Student: The target is a low molecular weight phosphatase family protein from Marinobacter: MDVQYKRTNLSKRVNALQPCAQRYFQICNWIMMRRLMQKLWKLVYDTYGSKTGFLRFWYYQCLLKAGVFNQQGDCLHRQPERPYKRLVFVCVGNICRSPLAEAYAKSLGVEAASFGLSCTEGFPADPRAIEFGRKVGLDLLSHRTVNVVNFRIREGDLLIGMEPKHTEKLVSLFRLSIPITLAGMACRKPIAYIHDPYNCSKSYFDRCETTVLDAVRGILDQKAN

The starting design is a 63-residue minibinder: DLEKIMSLIMDLRGPGAYFAFLEAVKARKSPDEVVALAEKILFGDKPLSPENEKKLDDFLKKN

A model of the two together, with the target as the first chain:
Amino acid sequence: MDVQYKRTNLSKRVNALQPCAQRYFQICNWIMMRRLMQKLWKLVYDTYGSKTGFLRFWYYQCLLKAGVFNQQGDCLHRQPERPYKRLVFVCVGNICRSPLAEAYAKSLGVEAASFGLSCTEGFPADPRAIEFGRKVGLDLLSHRTVNVVNFRIREGDLLIGMEPKHTEKLVSLFRLSIPITLAGMACRKPIAYIHDPYNCSKSYFDRCETTVLDAVRGILDQKAN
Amino acid sequence: DLEKIMSLIMDLRGPGAYFAFLEAVKARKSPDEVVALAEKILFGDKPLSPENEKKLDDFLKKN
């Protein structure tokens, strides 16, 4: 089907019609365009979580590819260069991303913990995170949220944020006294930004959780070597 | 593929939108400022050209 030919011919015929008929054909074309764009939006939402998730992902990927995202600095990201004693996974709510990461690290024999930068204490993991964990053999049922104000840092901790805003906040709270890194940098394809899946589709939620597992695998593979 | 979606959107909206996004990133504007600008440009209600409608339709048929 030659869409260009069809549109060009329709435009000429619409211009020759009475004004009300011309408006009708313009509305029909607009409706067809919206349906195509709606399919694109759904693909974006299922892949990146949201419009914001898509744009933030690519913002940070551009910085990473351009070499201006300084991952060797202490404030945003630092590859673990020495043995850690405990992995500490951090997100905002401590219900979706960090509980899964903690459970996975523990399942592989590594001491791990997690906390939230802004969460109510003592709540379980998100039901979708619990279900995802069950499907991959990880038990999140015992997880209870911990707020950063009640979390005790230990010598040998490596703090692991899911987004650059997490690592910025961690630097603000703990300064440069503790190693801080981004989880996504350990993925097979390094990324800086793992978007919050809480208000996202099931498709993105599961994609996000799979990315979190890849990140933890990467961190642990670096230690095993 | 994740990179294919970004490439498609930038192809659909034209190089001006992509250039505006890159210029904001190079200027080290905050991610929230860049995201707000880019959302307006990339996800606005502006209609696609017939060529870009064909690109979108072809992409969606493969996926």
């Amino acid at each position: 089907m030659d869409v260009q030919y069809k549109r060009t011919n329709l435009s000429k015929r619409v211009n020759a019609l009475q004004p009300c008929a011309q408006r009708y054909f313009q509305i029909c074309n607009w409706i067809m365009m919206r349906r195509l764009m709606q399919k694109l939006w759904k693909l974006v939402y299922d892949t990146y979580g949201s419009k914001t998730g898509f744009l933030r992902f690519w913002y940070y990927q551009c910085l990473l590819k351009a070499g201006v995202f300084n991952q060797q600095g202490d404030c945003l990201h630092r590859q673990p260069e020495r043995p850690y004693k405990r992995l500490v996974f951090v997100c905002v709510g401590n219900i979706c991303r960090s509980p899964l990461a903690e459970a996975y690290a523990k399942s592989l024999g590594v001491e791990a913990a997690s906390f939230g930068l802004s969460c109510t204490e003592g709540f379980p993991a998100d039901p979708r995170a619990i279900e995802f964990g069950r499907k991959v053999g990880l038990d999140l049922l015992s997880h209870r949220t911990v707020n950063v104000v009640n979390f005790r840092i230990r010598e040998g901790d490596l703090l692991i944020g899911m987004e650059p805003k997490h690592t910025e906040k961690l630097v603000s709270l703990f300064r440069l006294s503790i190693p801080i890194t981004l989880a996504g940098m350990a993925c097979r394809k390094p990324i800086a930004y793992i978007h919050d899946p809480y208000n996202c589709s099931k498709s993105y939620f599961d994609r996000c959780e799979t990315t979190v597992l890849d990140a933890v695998r990467g961190i642990l593979d670096q230690k095993a070597n | 593929d994740l990179e294919k979606i970004m490439s498609l959107i930038m192809d659909l909206r034209g190089p001006g939108a992509y250039f505006a996004f890159l210029e904001a990133v190079k200027a080290r504007k905050s991610p929230d400022e860049v995201v707000a600008l880019a959302e307006k440009i990339l996800f606005g209600d502006k209609p696609l050209s017939p060529e870009n409608e064909k690109k979108l339709d072809d992409f969606l048929k493969k996926n």

Where do they meet?

Tutor: On a largely hydrophobic, helical stretch of the target, including L36, Y48, F54, L55, W58 and Y59. Every structure and binding change here is a computer prediction, with no lab measurement. Each round mutates the baseline, the best design so far.

Student: Are L22M, E39K and E53R together bad news for binding?

Tutor: Yes, predicted binding is far worse, with no reliable pose. Binder L22 has no steady contact, E39 rests on target L55, and E53 forms a salt bridge with target R7. Arginine might repel R7, but no mutation is tested alone.

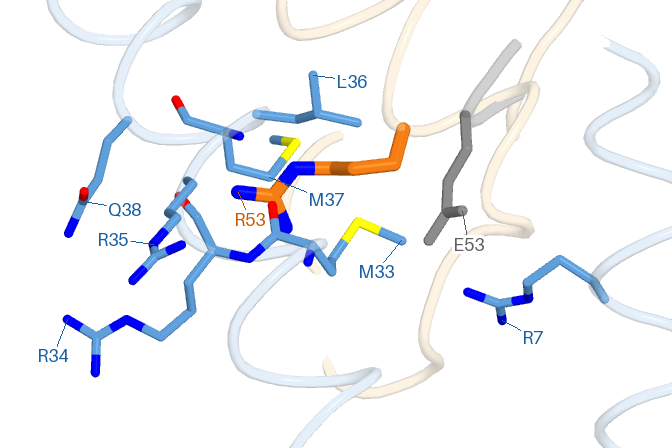
E53R on the earlier pose near target R7 and M33, with the old side chain gray, the new one orange and target residues blue. In every panel, a dashed line is a polar contact in that particular model; the discussion ignores those that don't recur across predictions.

Student: Does the V35I, L42E variant outperform the baseline?

Tutor: No, it is predicted to underperform, and its placement is uncertain. Binder V35 sits against target T52, L55 and R56, where isoleucine may crowd. L42 only grazes target W41 and L55, but a charge may be unwelcome beside them.

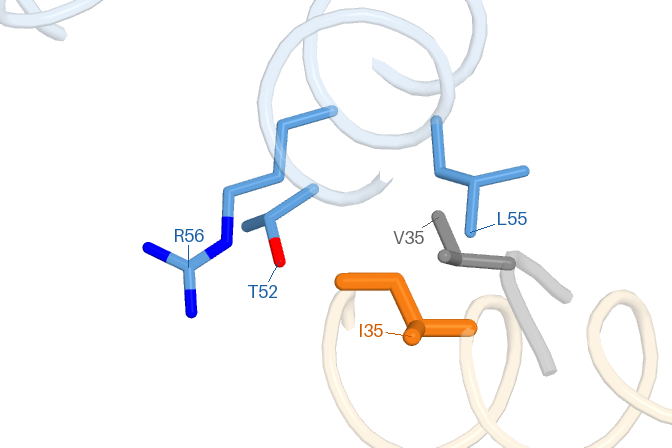
V35I beside target T52, L55 and R56.

Student: Does binding rise after D1H, I9Q and V34P?

Tutor: No, predicted binding falls sharply, leaving no dependable pose. Binder D1 hardly reaches the target, while I9 lies on target F54 and V34 on Y59. Glutamine makes a greasy contact polar, and proline probably disrupts helix 3.

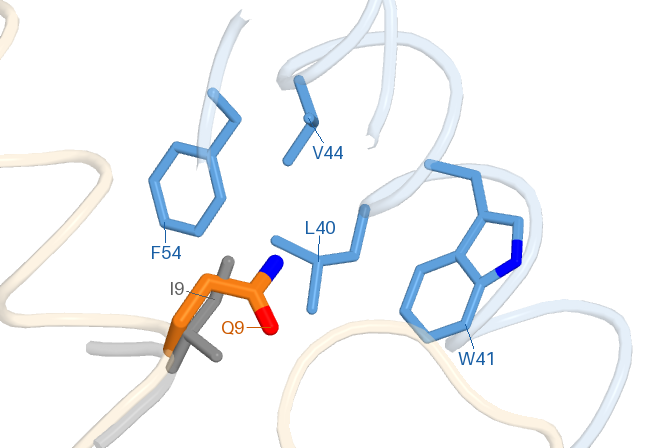
I9Q on the earlier pose, near target L40 and F54.

Student: Are F19K and D57M bad news?

Tutor: No, the prediction improves, and this becomes the baseline. Binder position 19, in helix 2, has no steady target contact either way. Position 57, in helix 4, keeps touching target L36, which plausibly prefers methionine to a charged aspartate. Either mutation could be responsible.

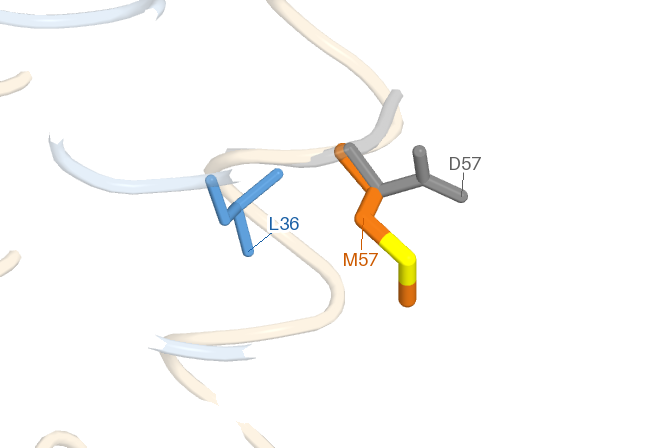
D57M beside target L36.

Student: Does I9M with D32Q beat that baseline?

Tutor: No, it is predicted to do much worse, without a trustworthy pose. Binder I9 fits against target L40 and F54, and D32 makes salt bridges with target R56 and K165. Methionine alters the fit and glutamine removes the charge; either may hurt.

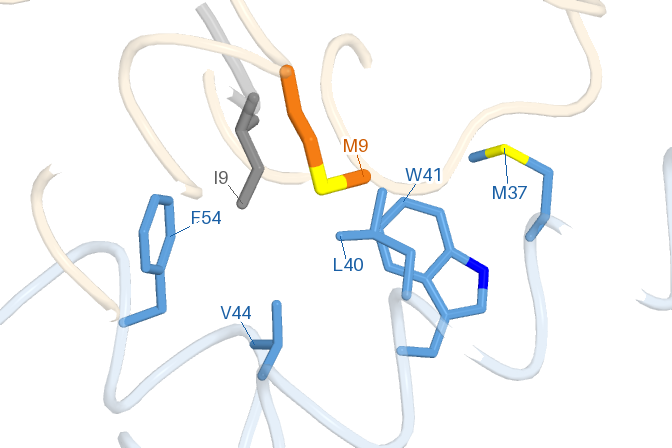
I9M on the earlier pose, near target L40 and F54.

Student: Does binding rise with E3F, G44S and E53Q?

Tutor: Yes, predicted binding rises greatly, and all three carry forward. Binder position 3, in helix 1, trades target W58 for F57, K189 and I191, and binder M6 adds contacts with target Y48, F57 and Q61. Loop position 44 stays clear, while Q53 keeps target M33 but loses L36. An aromatic ring suiting hydrophobic neighbours is a plausible explanation, though not isolated.

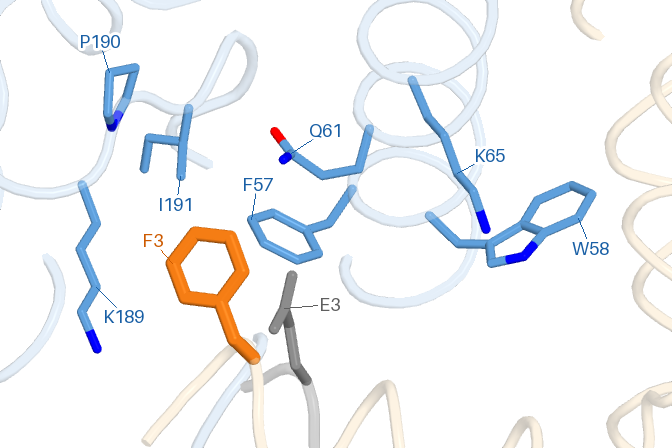
E3F near target F57, K189 and I191.

Student: Are F3Y and E39Y bad news?

Tutor: Yes, the prediction is far worse, and the binder docks differently. Its Y3 leaves the patch F3 covers and just brushes target C62. Y39 still touches target K51 and L55 but gives up glutamate's salt bridge to K51. The added hydroxyl at 3 or the missing charge at 39 could be the cause.

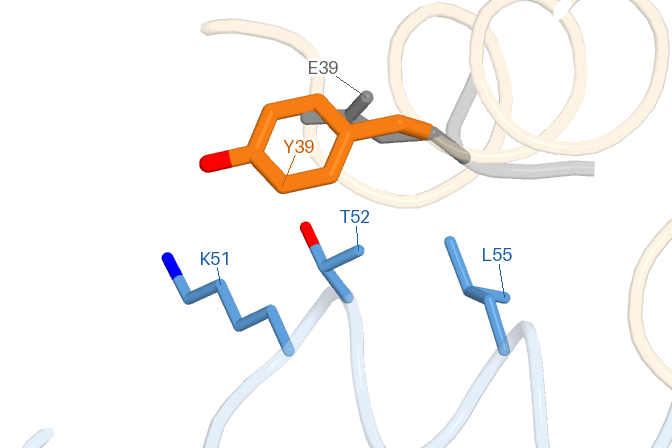
E39Y beside target K51, T52 and L55.

Student: Does the Y18A, L37D, D58E variant outperform the baseline?

Tutor: No, it trails badly in the prediction, with no clear pose. Alanine removes binder Y18's ring from target C62 and K65. Binder L37 and D58 lack steady target contacts, though aspartate at 37 might destabilize helix 3.

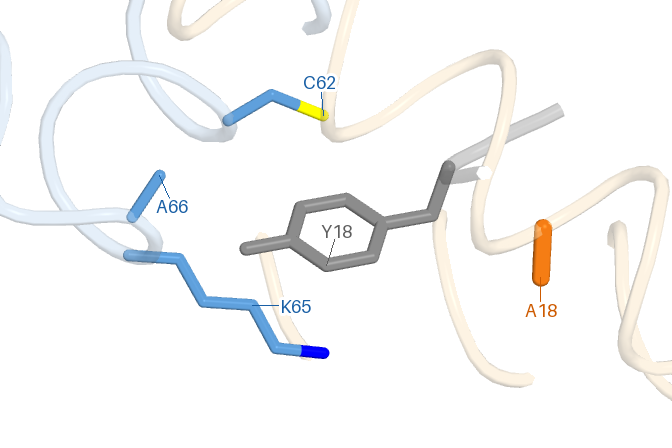
Y18A on the earlier pose, near target C62, K65 and A66.

Student: Does binding rise after M10L and Y18H?

Tutor: No, modelled binding drops steeply. Binder L10 keeps methionine's contact with target W58, but H18 leaves target C62 and K65 and only skims W58. Binder F3 also loses target F57, K189 and I191. Histidine may be too small or polar to replace tyrosine.

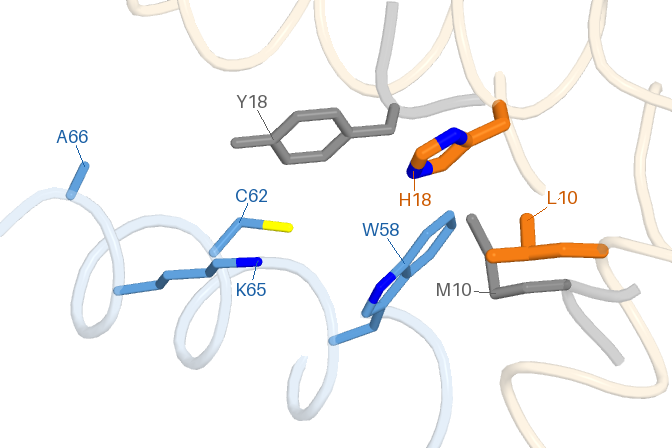
Y18H and M10L near target W58, C62 and K65.

Student: Are I5L, V35I and A38L bad news?

Tutor: Yes, predicted binding is much poorer, and no pose is convincing. Binder I5 nestles against target L43, T47 and Y48, V35 against L55 and Y59, and A38 against W58. All stay hydrophobic, so shape is the likely problem, perhaps crowding along helix 3.

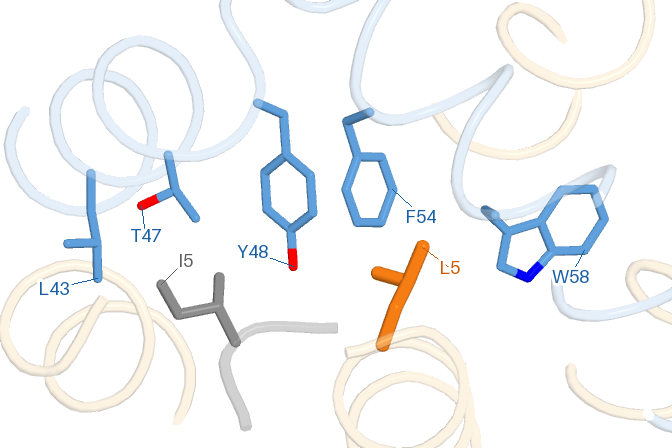
I5L on the earlier pose, near target L43, T47 and Y48.

Student: Do M6L, Y18E and F21Y improve on the baseline?

Tutor: No, they are predicted to do far worse. Binder L6 keeps target F54 and W58 but loses F57, Q61 and a backbone hydrogen bond to Y48. E18 has no steady contact. Binder F21 spans target W58, Y59, C62 and L63, whereas Y21 retains only W58. Shorter or more polar side chains seem to cover this surface poorly.

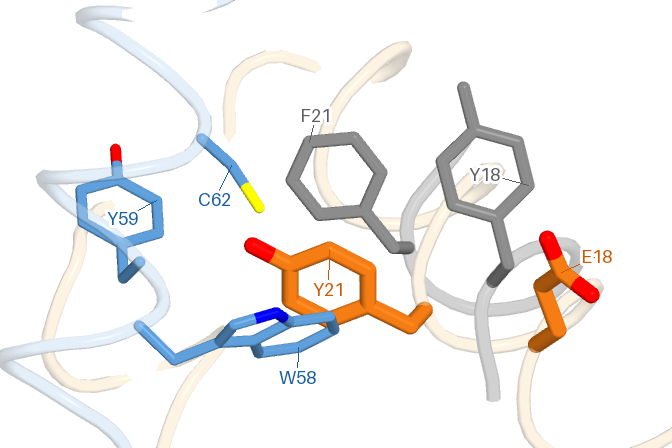
F21Y and Y18E near target W58, Y59 and C62, with the old binder laid onto the new pose.

Student: Does binding rise with I5L, A36S and N52S?

Tutor: No, the prediction falls heavily and the pose shifts. Binder position 5 moves from target L43, T47 and Y48 to W58, and binder L2 loses T47 and Y48. Binder positions 36 and 52 make no steady contact before or after. Both I5L variants fare badly, hinting that isoleucine's branching matters, but each has other mutations.

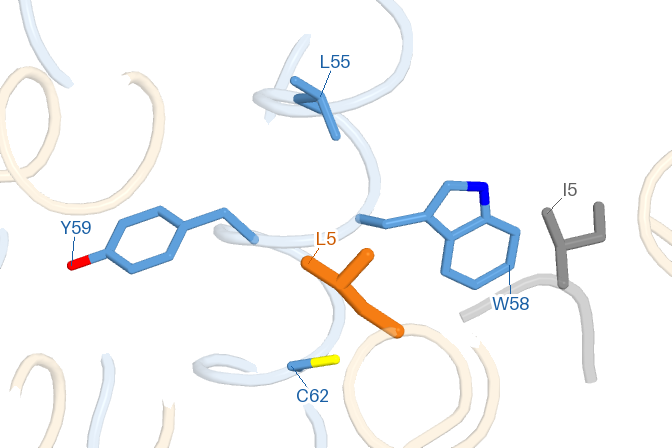
I5L near target W58, with the old binder laid onto the new pose.

Student: Are L2W, Y18L and Q53Y bad news?

Tutor: Yes, predicted binding is far weaker. Binder W2 abandons target T47 and Y48, keeping F57 and reaching W58, Q61 and K65, while binder F3 loses its patch. L18 makes no steady contact, and Y53 adds target L36 to M33. Tryptophan may be too bulky here, though losing Y18 could also explain it.

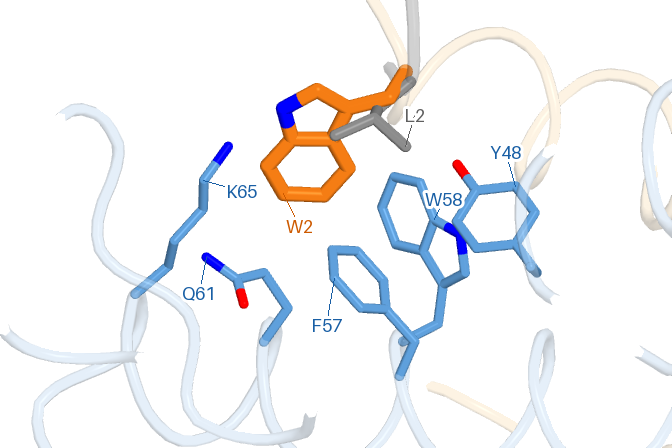
L2W near target F57, W58, Q61 and K65, with the old binder laid onto the new pose.

Student: Does L2Q with L56I outperform the baseline?

Tutor: No, it is predicted to fall far short. Binder Q2 holds target Y48, backbone hydrogen bond included, but loses T47 and F57, and binder F3 slips to target W58. I56 touches target L36 and L40 just as leucine does, so suspicion falls on the polar residue at 2.

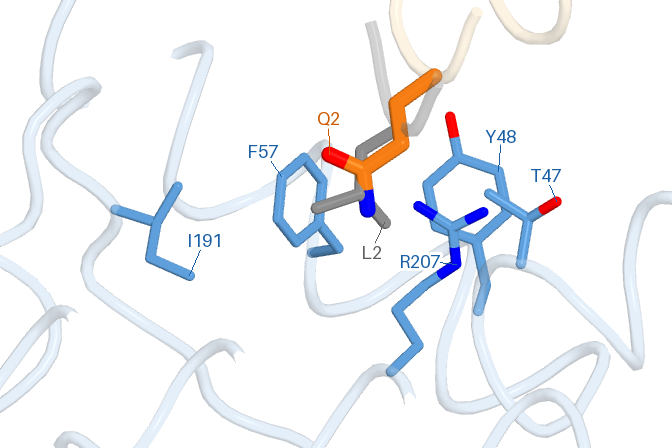
L2Q near target T47, Y48 and F57.

Student: Does binding rise after L8A, S30N and D58E?

Tutor: Yes, predicted binding rises, and these are kept. Binder L8 only brushes target L40, and none of the new side chains makes steady contact. Yet the pose shifts: binder L2 leaves target T47 and F57 for L43 and F54, and binder F3 gains target Y48. Trimming L8 may let helix 1 resettle, but direct contacts don't explain the gain.

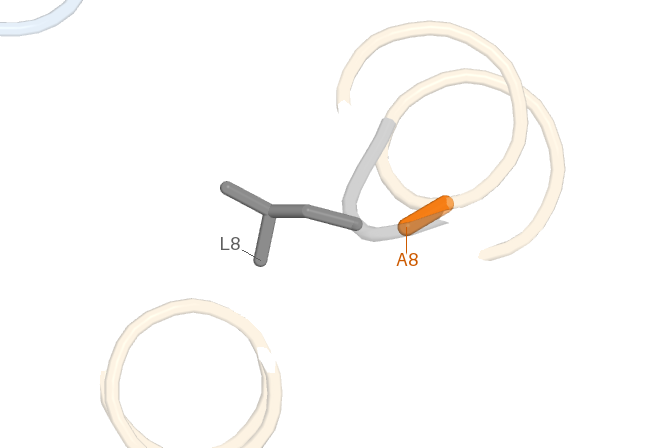
L8A, with the old binder laid onto the new pose and no target residue close enough to draw.

Student: Which design is best overall?

Tutor: That one, carrying E3F, L8A, F19K, S30N, G44S, E53Q, D57M and D58E. It is predicted to bind far better than the start, with a confidently modelled interface: DLFKIMSAIMDLRGPGAYKAFLEAVKARKNPDEVVALAEKILFSDKPLSPENQKKLMEFLKKN

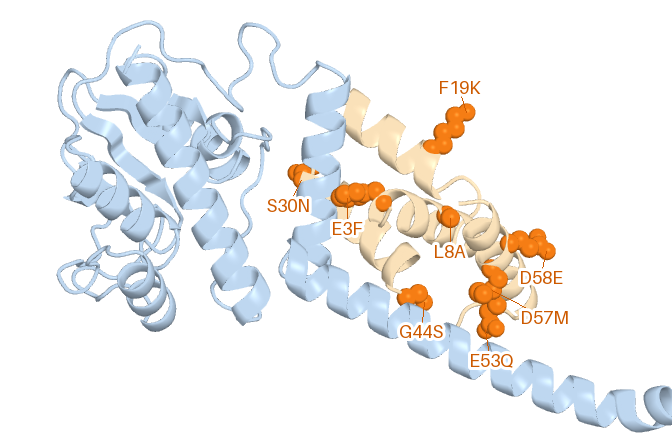
The final complex, with the target pale blue, the binder pale orange and side chains that differ from the start as orange spheres.

Student: So what does this target want from a binder?

Tutor: The predictions favor closely fitted hydrophobic side chains along its helices. In binder helix 1, L2, F3, I5, M6, I9 and M10 cover target M37, L40, L43, Y48, F54, F57 and W58. In helix 2, aromatic Y18 and F21 meet target W58, with F21 and V25 on Y59. In helix 3, compact V35 and A38 and aromatic F43 surround target L55, and in helix 4, L56 and M57 meet target M33.

Polar contacts complete the interface: binder R28 pairs with target D74, D32 with R56 and K165, and E39 hydrogen-bonds to T52. Salt bridges alone seem insufficient, since D32 regains R56 in several poorer variants.

The predictions discourage replacing binder Y18, putting polar groups at 2, 3, 9 or 21, enlarging 2, 35 or 38, swapping I5 for leucine, removing the acids at 32 or 39, and placing proline inside a helix. Every round combines mutations, so each preference remains an inference.